# Recognizing an exposed strand on RuvC

The exposed edge of a β-strand poses a problem of specificity. Its backbone offers hydrogen bonds to almost any other strand, so a binder must also suit the particular mix of oily and polar side chains around it. Here the edge belonged to the crossover junction endodeoxyribonuclease RuvC from Candidatus Roizmanbacteria, and the binder was a 65-residue miniprotein.

Target sequence: MKILAFDPGLARTGFAIFDTRGNSYTLQNYGCLFTDKSLCIEDRISSLLEQTKKLVQLHKPEAMIIEKIFFNINKKTVISVAQAQGALLAIAGQYKLKVHFLTPLQIKQTLTGYGRSDKKNVQKMVGLLLKMTKMPEPDDVVDAIACGLAYCSIKKFEI

Starting binder: QSPLDKVEKKQEAKGWKLKEKTDNFLRLYKPDKSGKDGNAVRVLEFEMKNGKAVLTYLYVYRLNQ

Structure prediction before any mutation:
């Protein structure tokens, strides 16, 4: 089963593709989608939608996993993140993908196991679990990998 | 002279190599050090939009798959 995980953002959207089978998973592909801030908003959203469509057509995932945001944090960022999420969800609907949301708390608890974690600890665990010699850039990519990895770990416990 | 030519030159100075180019599209690659000794590549893609070359994709995949 292939899954496509996202860390949504209008300027930068991190993505990661995992193949999952039973209790195992493999990180296959990852990267970042960009939209230029000099473009008008409708062109940026359209570009993100087109880029997401290409990923879905190429990799043919069965599920889309999205990091859920809290609307009470960084109000200006929340709107643009919601707009990016809307473009991702439109593609999920068009291609009939299963959609799962994970909160930052769920991702942190799943990957670190012990309640309190900052982003650096989550990134260290991603590197250890996936045996990465160099962490990807920008950070949005690592956040998307963390989201997908957390999903694979949570699904393992849903027996 | 074109915006894509300028981007190509800038990225080549950073070690990127040309993979594909048209009037409206540029794809560059270089080895990705997160892979095992050249089995993975990084890819950048730029598109012409409103007379500008804009970055659209950064992604990593393996060469031998």
């Amino acid at each position: 089963m292939k899954i496509l995980a996202f860390d949504p953002g209008l300027a930068r959207t991190g993505f990661a593709i995992f193949d999952t089978r039973g209790n195992s998973y493999t990180l296959q592909n990852y990267g970042c989608l960009f939209t230029d801030k000099s473009l008008c908003i409708e062109d940026r959203i359209s570009s993100l939608l087109e880029q997401t469509k290409k990923l879905v057509q190429l990799h043919k995932p069965e599920a889309m996993i999205i990091e859920k945001i809290f609307f009470n944090i960084n109000k200006k960022t929340v709107i643009s993140v919601a707009q990016a999420q809307g473009a991702l969800l439109a593609i999920a609907g068009q291609y009939k993908l299963k959609v799962h949301f994970l909160t930052p708390l769920q991702i942190k608890q799943t990957l670190t196991g012990y309640g309190r974690s900052d982003k650096k600890n989550v990134q260290k665990m991603v590197g250890l679990l996936l045996k990465m010699t160099k962490m990807p850039e920008p950070d949005d990519v690592v956040d998307a990998i963390a989201c997908g990895l957390a999903y694979c770990s949570i699904k393992k416990f849903e027996i | 002279q074109s915006p894509l030519d300028k981007v190509e030159k800038k990225q080549e100075a950073k070690g990127w190599k040309l993979k594909e180019k048209t009037d409206n599209f540029l794809r560059l690659y270089k080895p990705d050090k997160s892979g095992k000794d050249g089995n993975a590549v990084r890819v950048l893609e730029f598109e012409m939009k409103n007379g500008k070359a804009v970055l659209t994709y950064l992604y990593v995949y393996r060469l031998n798959q």

Every structure and binding effect described here was computed, and none was measured. Each mutant was made from and compared with the parent, the best design up to that point.

At the start, Thr56, Leu58 and Val60 in the binder's fourth strand paired through their backbones with target Phe34, Cys32 and Tyr30. A binder loop containing Lys33 and Ser34 reached target Thr133 and Tyr30.

## The paired strand and its surroundings

V54L left predicted binding about the same. Early in the fourth strand, valine had rested against target Asp36, and the longer leucine also reached Leu39. Despite this and new contacts at binder Tyr59, the edit was not kept.

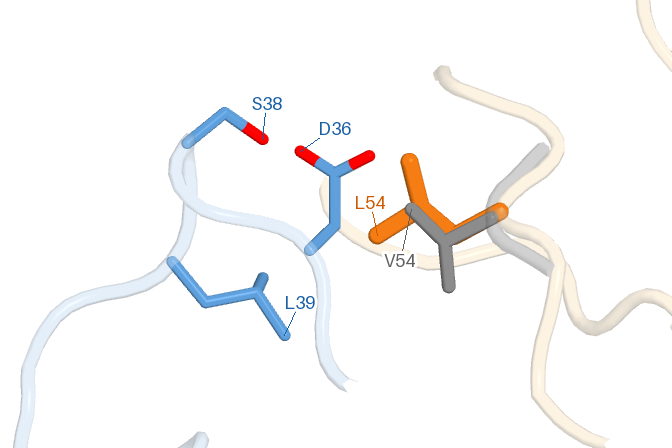
V54L beside target Asp36, Ser38 and Leu39, with the old side chain gray, the new one orange and target residues blue. Only one of the repeated predictions is pictured each time, with dashes for its possible hydrogen bonds; the text counts only contacts that most of the models share.

K49E/Y57H weakened predicted binding, and no reliable pose emerged. Lys49, on the binder's third strand, had lain against target Leu39, while Tyr57 had covered target Leu33 and Leu55. A smaller, more polar histidine may have suited those leucines poorly, but the charge reversal could also have been responsible.

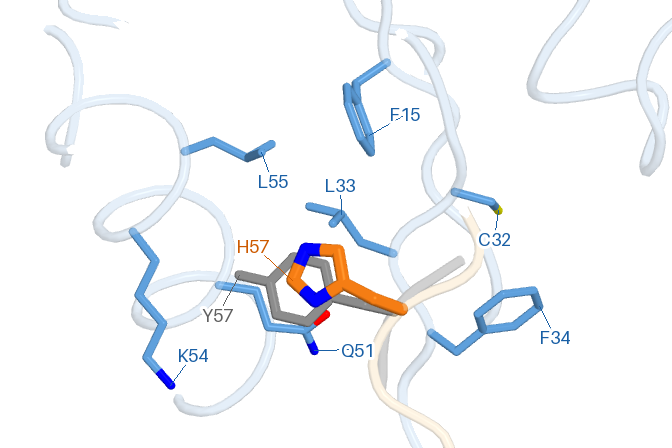
Y57H near target Leu33, Gln51 and Leu55.

With K52E, predicted binding was weaker and the binder's placement uncertain. Lys52, on the fourth strand, had only grazed target Ser38, so direct contacts explained little. A negative charge may have been unwelcome near target Asp36.

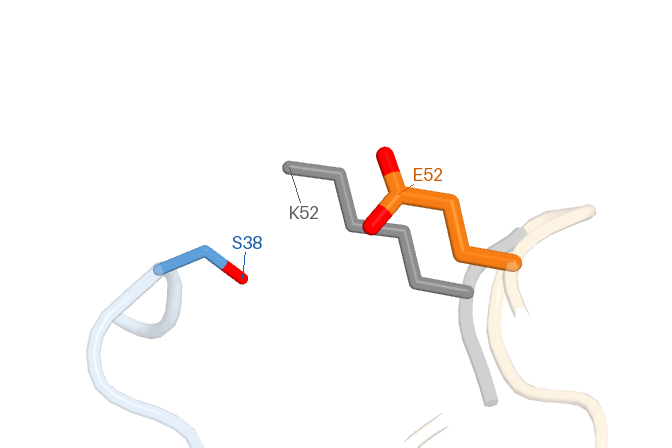
K52E beside target Ser38.

K33Y/T56Q also gave weaker predicted binding, without a dependable pose. Binder Lys33 had hydrogen-bonded to target Thr133, and Thr56 to Phe34, both through backbone atoms that the replacements still possessed. The cause remained unclear.

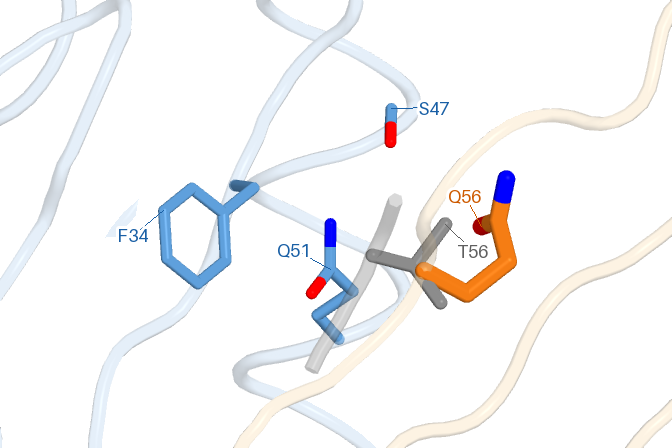
T56Q near target Phe34, Ser47 and Gln51.

Predicted binding weakened with T56P, and the complex could not be modelled with confidence. Proline lacks an amide hydrogen and fits strands badly, so it probably disrupted the pairing with target Phe34.

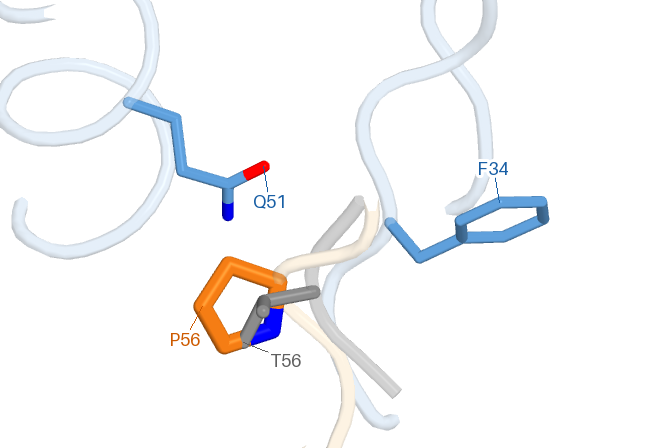
T56P laid onto the parent's pose, near target Phe34 and Gln51.

## The loop facing Tyr30 and Met132

G35F made predicted binding far stronger. Glycine in the binder loop had made no lasting contact, whereas phenylalanine settled against target Tyr30 and Met132. Binder Ser34 gained backbone bonds to target Thr133 and Lys134, and Lys36 met Thr133, although Val60 lost its bond to target Asn29. The ring probably buried a nonpolar patch and steadied the loop. This mutant became the parent.

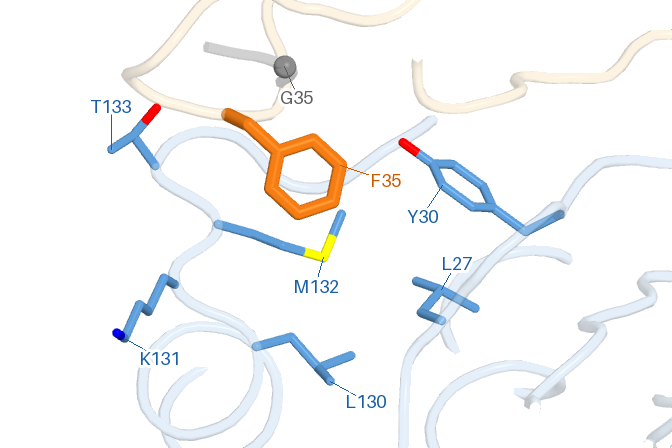
G35F near target Tyr30, Met132 and Thr133, with the old binder laid onto the new pose.

## Side chains along the strand and loop

L55G/Y57Q weakened predicted binding. Binder Leu55 had packed against target Phe34, which glycine scarcely reached, and Gln57 kept target Leu33 but lost target Leu55. Reduced nonpolar contact or glycine's flexibility could have contributed, and the edits were not tested separately.

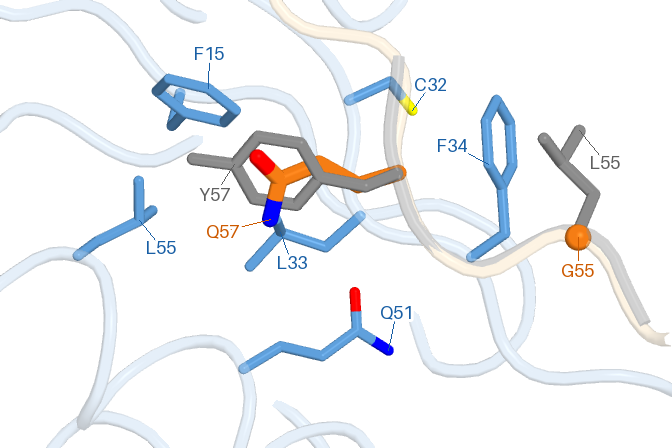
L55G/Y57Q near target Leu33, Phe34 and Leu55.

L58E made no appreciable difference to predicted binding. Glutamate preserved the backbone bond to target Cys32 but gave up leucine's contact with Phe34, suggesting that the backbone mattered more here than the side chain. The parent was retained.

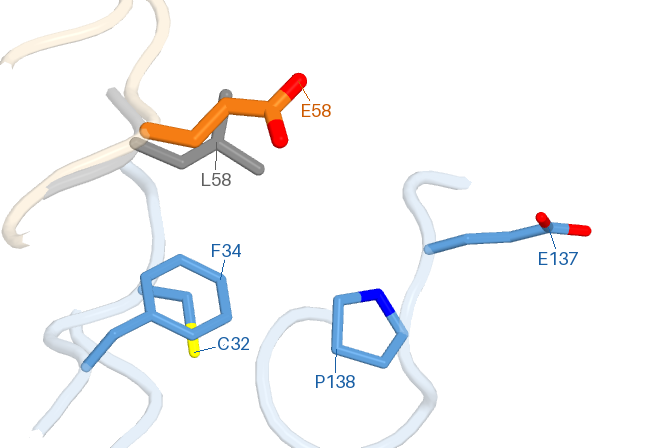
L58E near target Cys32, Phe34, Glu137 and Pro138.

Predicted binding held level with F35W. The larger ring still covered target Tyr30 and Met132, added Leu27, Leu130 and Lys131, and hydrogen-bonded to Tyr30. The patch thus had room for tryptophan, but the wider contact brought no evident gain, and phenylalanine stayed.

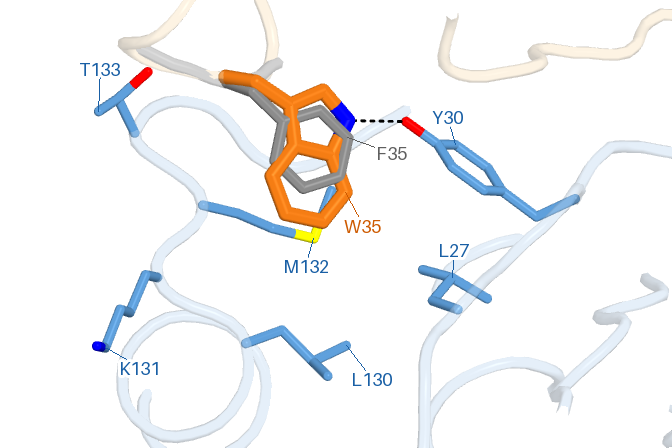
F35W among target Leu27, Tyr30, Leu130, Lys131 and Met132.

K49I/Y59R left predicted binding essentially unchanged and was not adopted. In this parent, binder Lys49 had hydrogen-bonded to target Ser47; isoleucine instead lay against Asp36 and Leu39. Arg59 exchanged tyrosine's packing on target Phe15 for a hydrogen bond to Asn29. Binder Lys52 lost its bonds to target Asp36 and Ser38 while the loop gained packing, so gains and losses may have balanced.

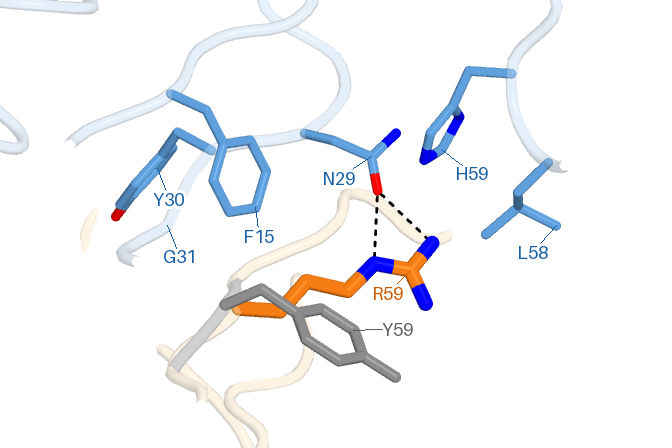
Y59R near target Phe15, Asn29 and His59.

Predicted binding was far weaker with L55F. Like leucine, the ring packed against target Phe34, but a backbone hydrogen bond from binder Thr56 to target Gln51 disappeared. So modest a change in contacts did not explain so large an effect.

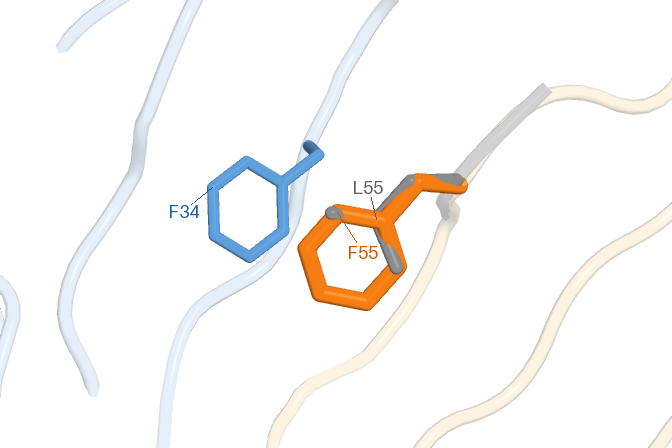
L55F beside target Phe34.

S34Q/K49Q gave weaker predicted binding. Binder Gln34 retained the bonds to target Thr133, replaced serine's backbone pairing with Lys134 by a side-chain bond, and touched Pro136. Binder Gln49 lost the bond to target Ser47 and only skimmed the surface. Neither edit could be singled out.

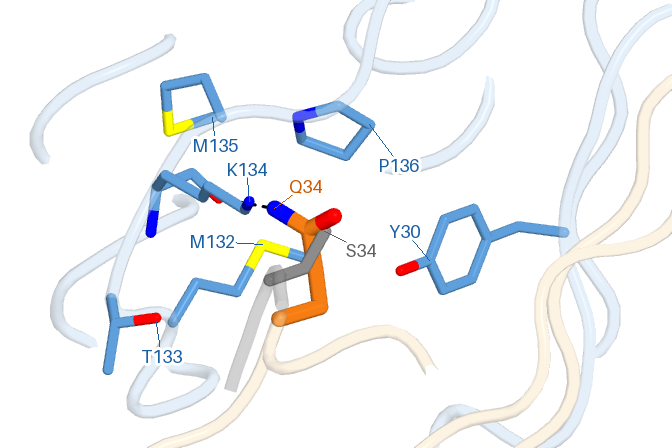
S34Q near target Thr133, Lys134 and Pro136.

L55W/Y57A produced little change in predicted binding, and the parent stood. Tryptophan packed against target Phe34, while alanine gave up nearly all of tyrosine's contact with the two target leucines. This tolerance argued against bulk alone as the trouble with L55F, unless shrinking position 57 had made room. The bond between binder Thr56 and target Gln51 vanished here too, so it appeared dispensable.

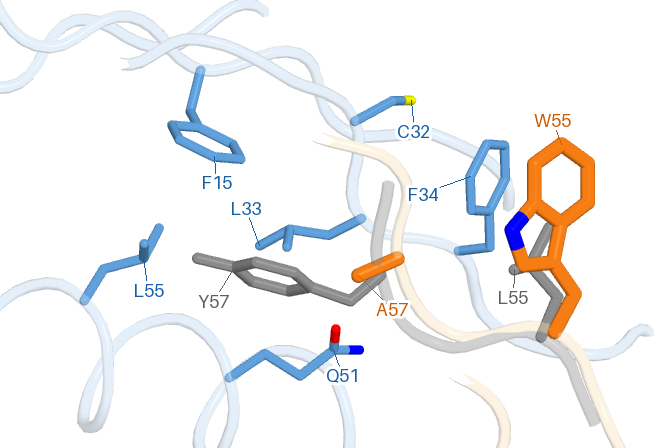
L55W/Y57A near target Leu33, Phe34 and Leu55.

F35I/Y59R weakened predicted binding. Isoleucine touched target Met132 but no longer Tyr30, and Arg59 made only glancing contacts where tyrosine had rested on target Phe15. Arginine had been tolerated alongside K49I, which cast some suspicion on the short, branched isoleucine at 35 without isolating it.

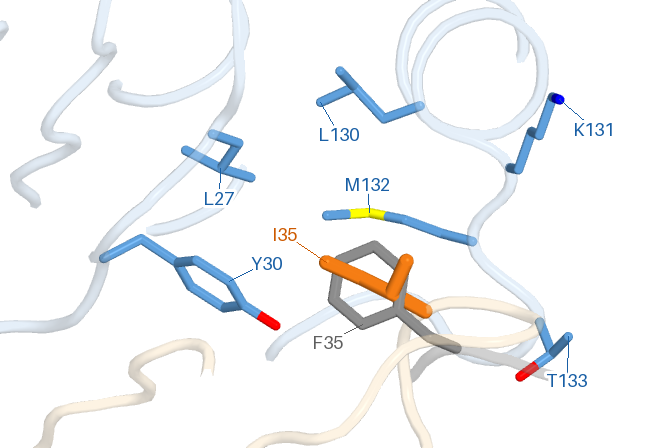
F35I near target Tyr30 and Met132.

With F35M/Y57F, predicted binding stayed about level, and neither edit was kept. Methionine also held target Met132 without Tyr30, so losing that contact did not always bring a net penalty. Phe57 kept both target leucines and added Phe15, while binder Asp32 gained a hydrogen bond to target Tyr30. These additions may have compensated.

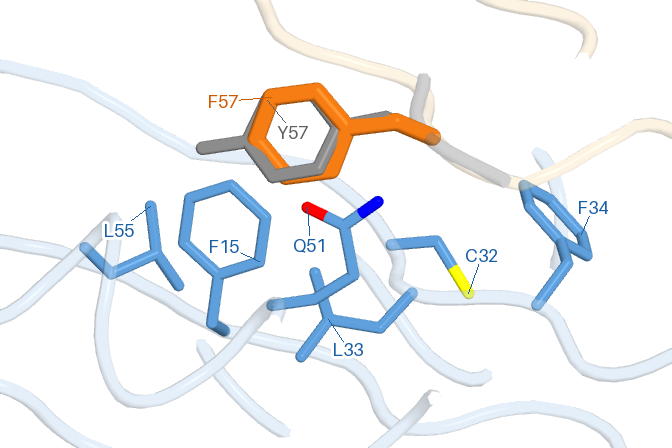
Y57F near target Phe15, Leu33 and Leu55.

## The middle and ends of the paired strand

V54L/Y57M strengthened predicted binding and became the parent. Binder Leu54 again reached target Leu39 as well as Asp36. Met57 retained target Leu33 and Leu55 and added Gln51, though binder Lys52 lost its polar contacts. Because V54L alone had been neutral in the starting design, the likelier contributor was methionine, whose flexible nonpolar chain may have fitted between the target's strand and helix. Cooperation between the edits remained possible.

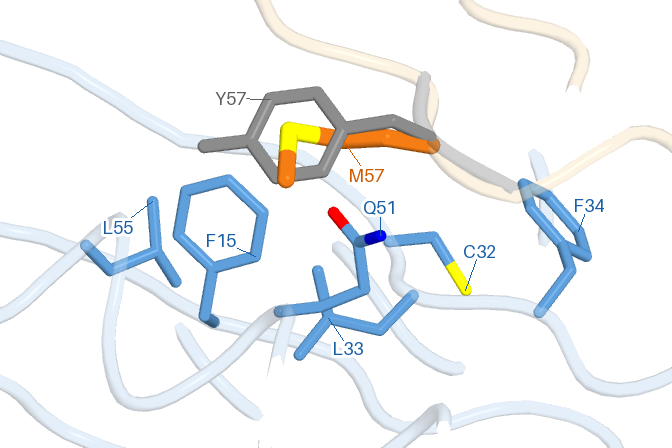
Y57M near target Leu33, Gln51 and Leu55.

Predicted binding was stronger with L58E/Q65L, and both edits were carried forward. Glu58 again kept the backbone bond to target Cys32 while losing contact with Phe34. At the binder's C-terminus, glutamine had only brushed the target, whereas leucine packed against Thr26 and Gln28. Nearby, binder Arg62 gained a hydrogen bond to the backbone of target Leu27. The earlier neutrality of L58E pointed to Leu65 securing this end, although Q65L was never tested alone.

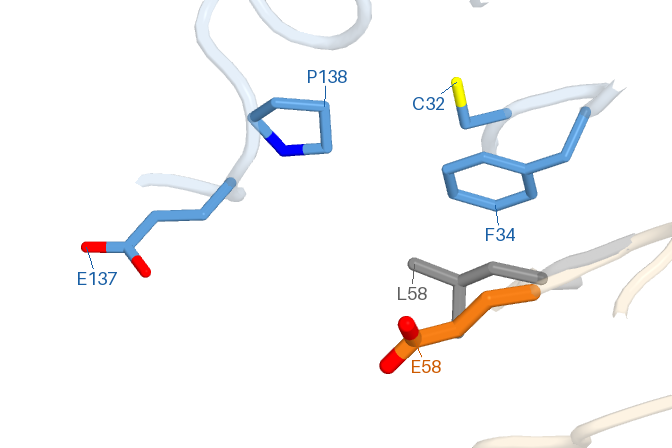
L58E near target Cys32, Phe34, Glu137 and Pro138.

## The whole interface

This last mutant, G35F/V54L/Y57M/L58E/Q65L, was the best design overall. Its modelled interface was confident, and its predicted binding was far stronger than at the start.

Final binder: QSPLDKVEKKQEAKGWKLKEKTDNFLRLYKPDKSFKDGNAVRVLEFEMKNGKALLTMEYVYRLNL

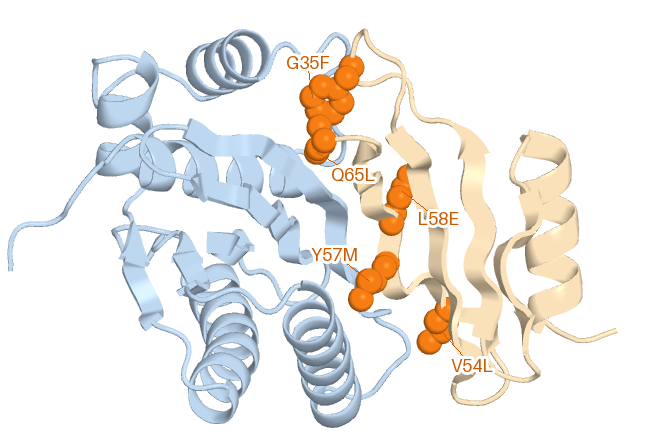
The final complex, with the target pale blue, the binder pale orange and side chains that differ from the start shown as orange spheres.

## What the target asked of a binder

The predictions favored an unbroken strand, with binder positions 56, 58, 60 and 62 pairing with target Phe34, Cys32, Tyr30 and Gln28. Position 58 accepted either leucine or glutamate.

The clearest side-chain preference was for an aromatic ring at binder position 35, covering target Tyr30 and Met132. Phenylalanine and tryptophan served about equally, and methionine was tolerated alongside Phe57. Nonpolar residues were also favored along the strand: leucine at 55 against target Phe34 and, on evidence from paired edits, methionine at 57 against Leu33 and leucine at 65 against Thr26 and Gln28.

The predictions argued against glycine at 35, glutamate at 52, phenylalanine at 55 and proline at 56. Polar replacements at 57 and isoleucine at 35 were suspect, but appeared only in double mutants. Added contacts alone did not reliably strengthen predicted binding.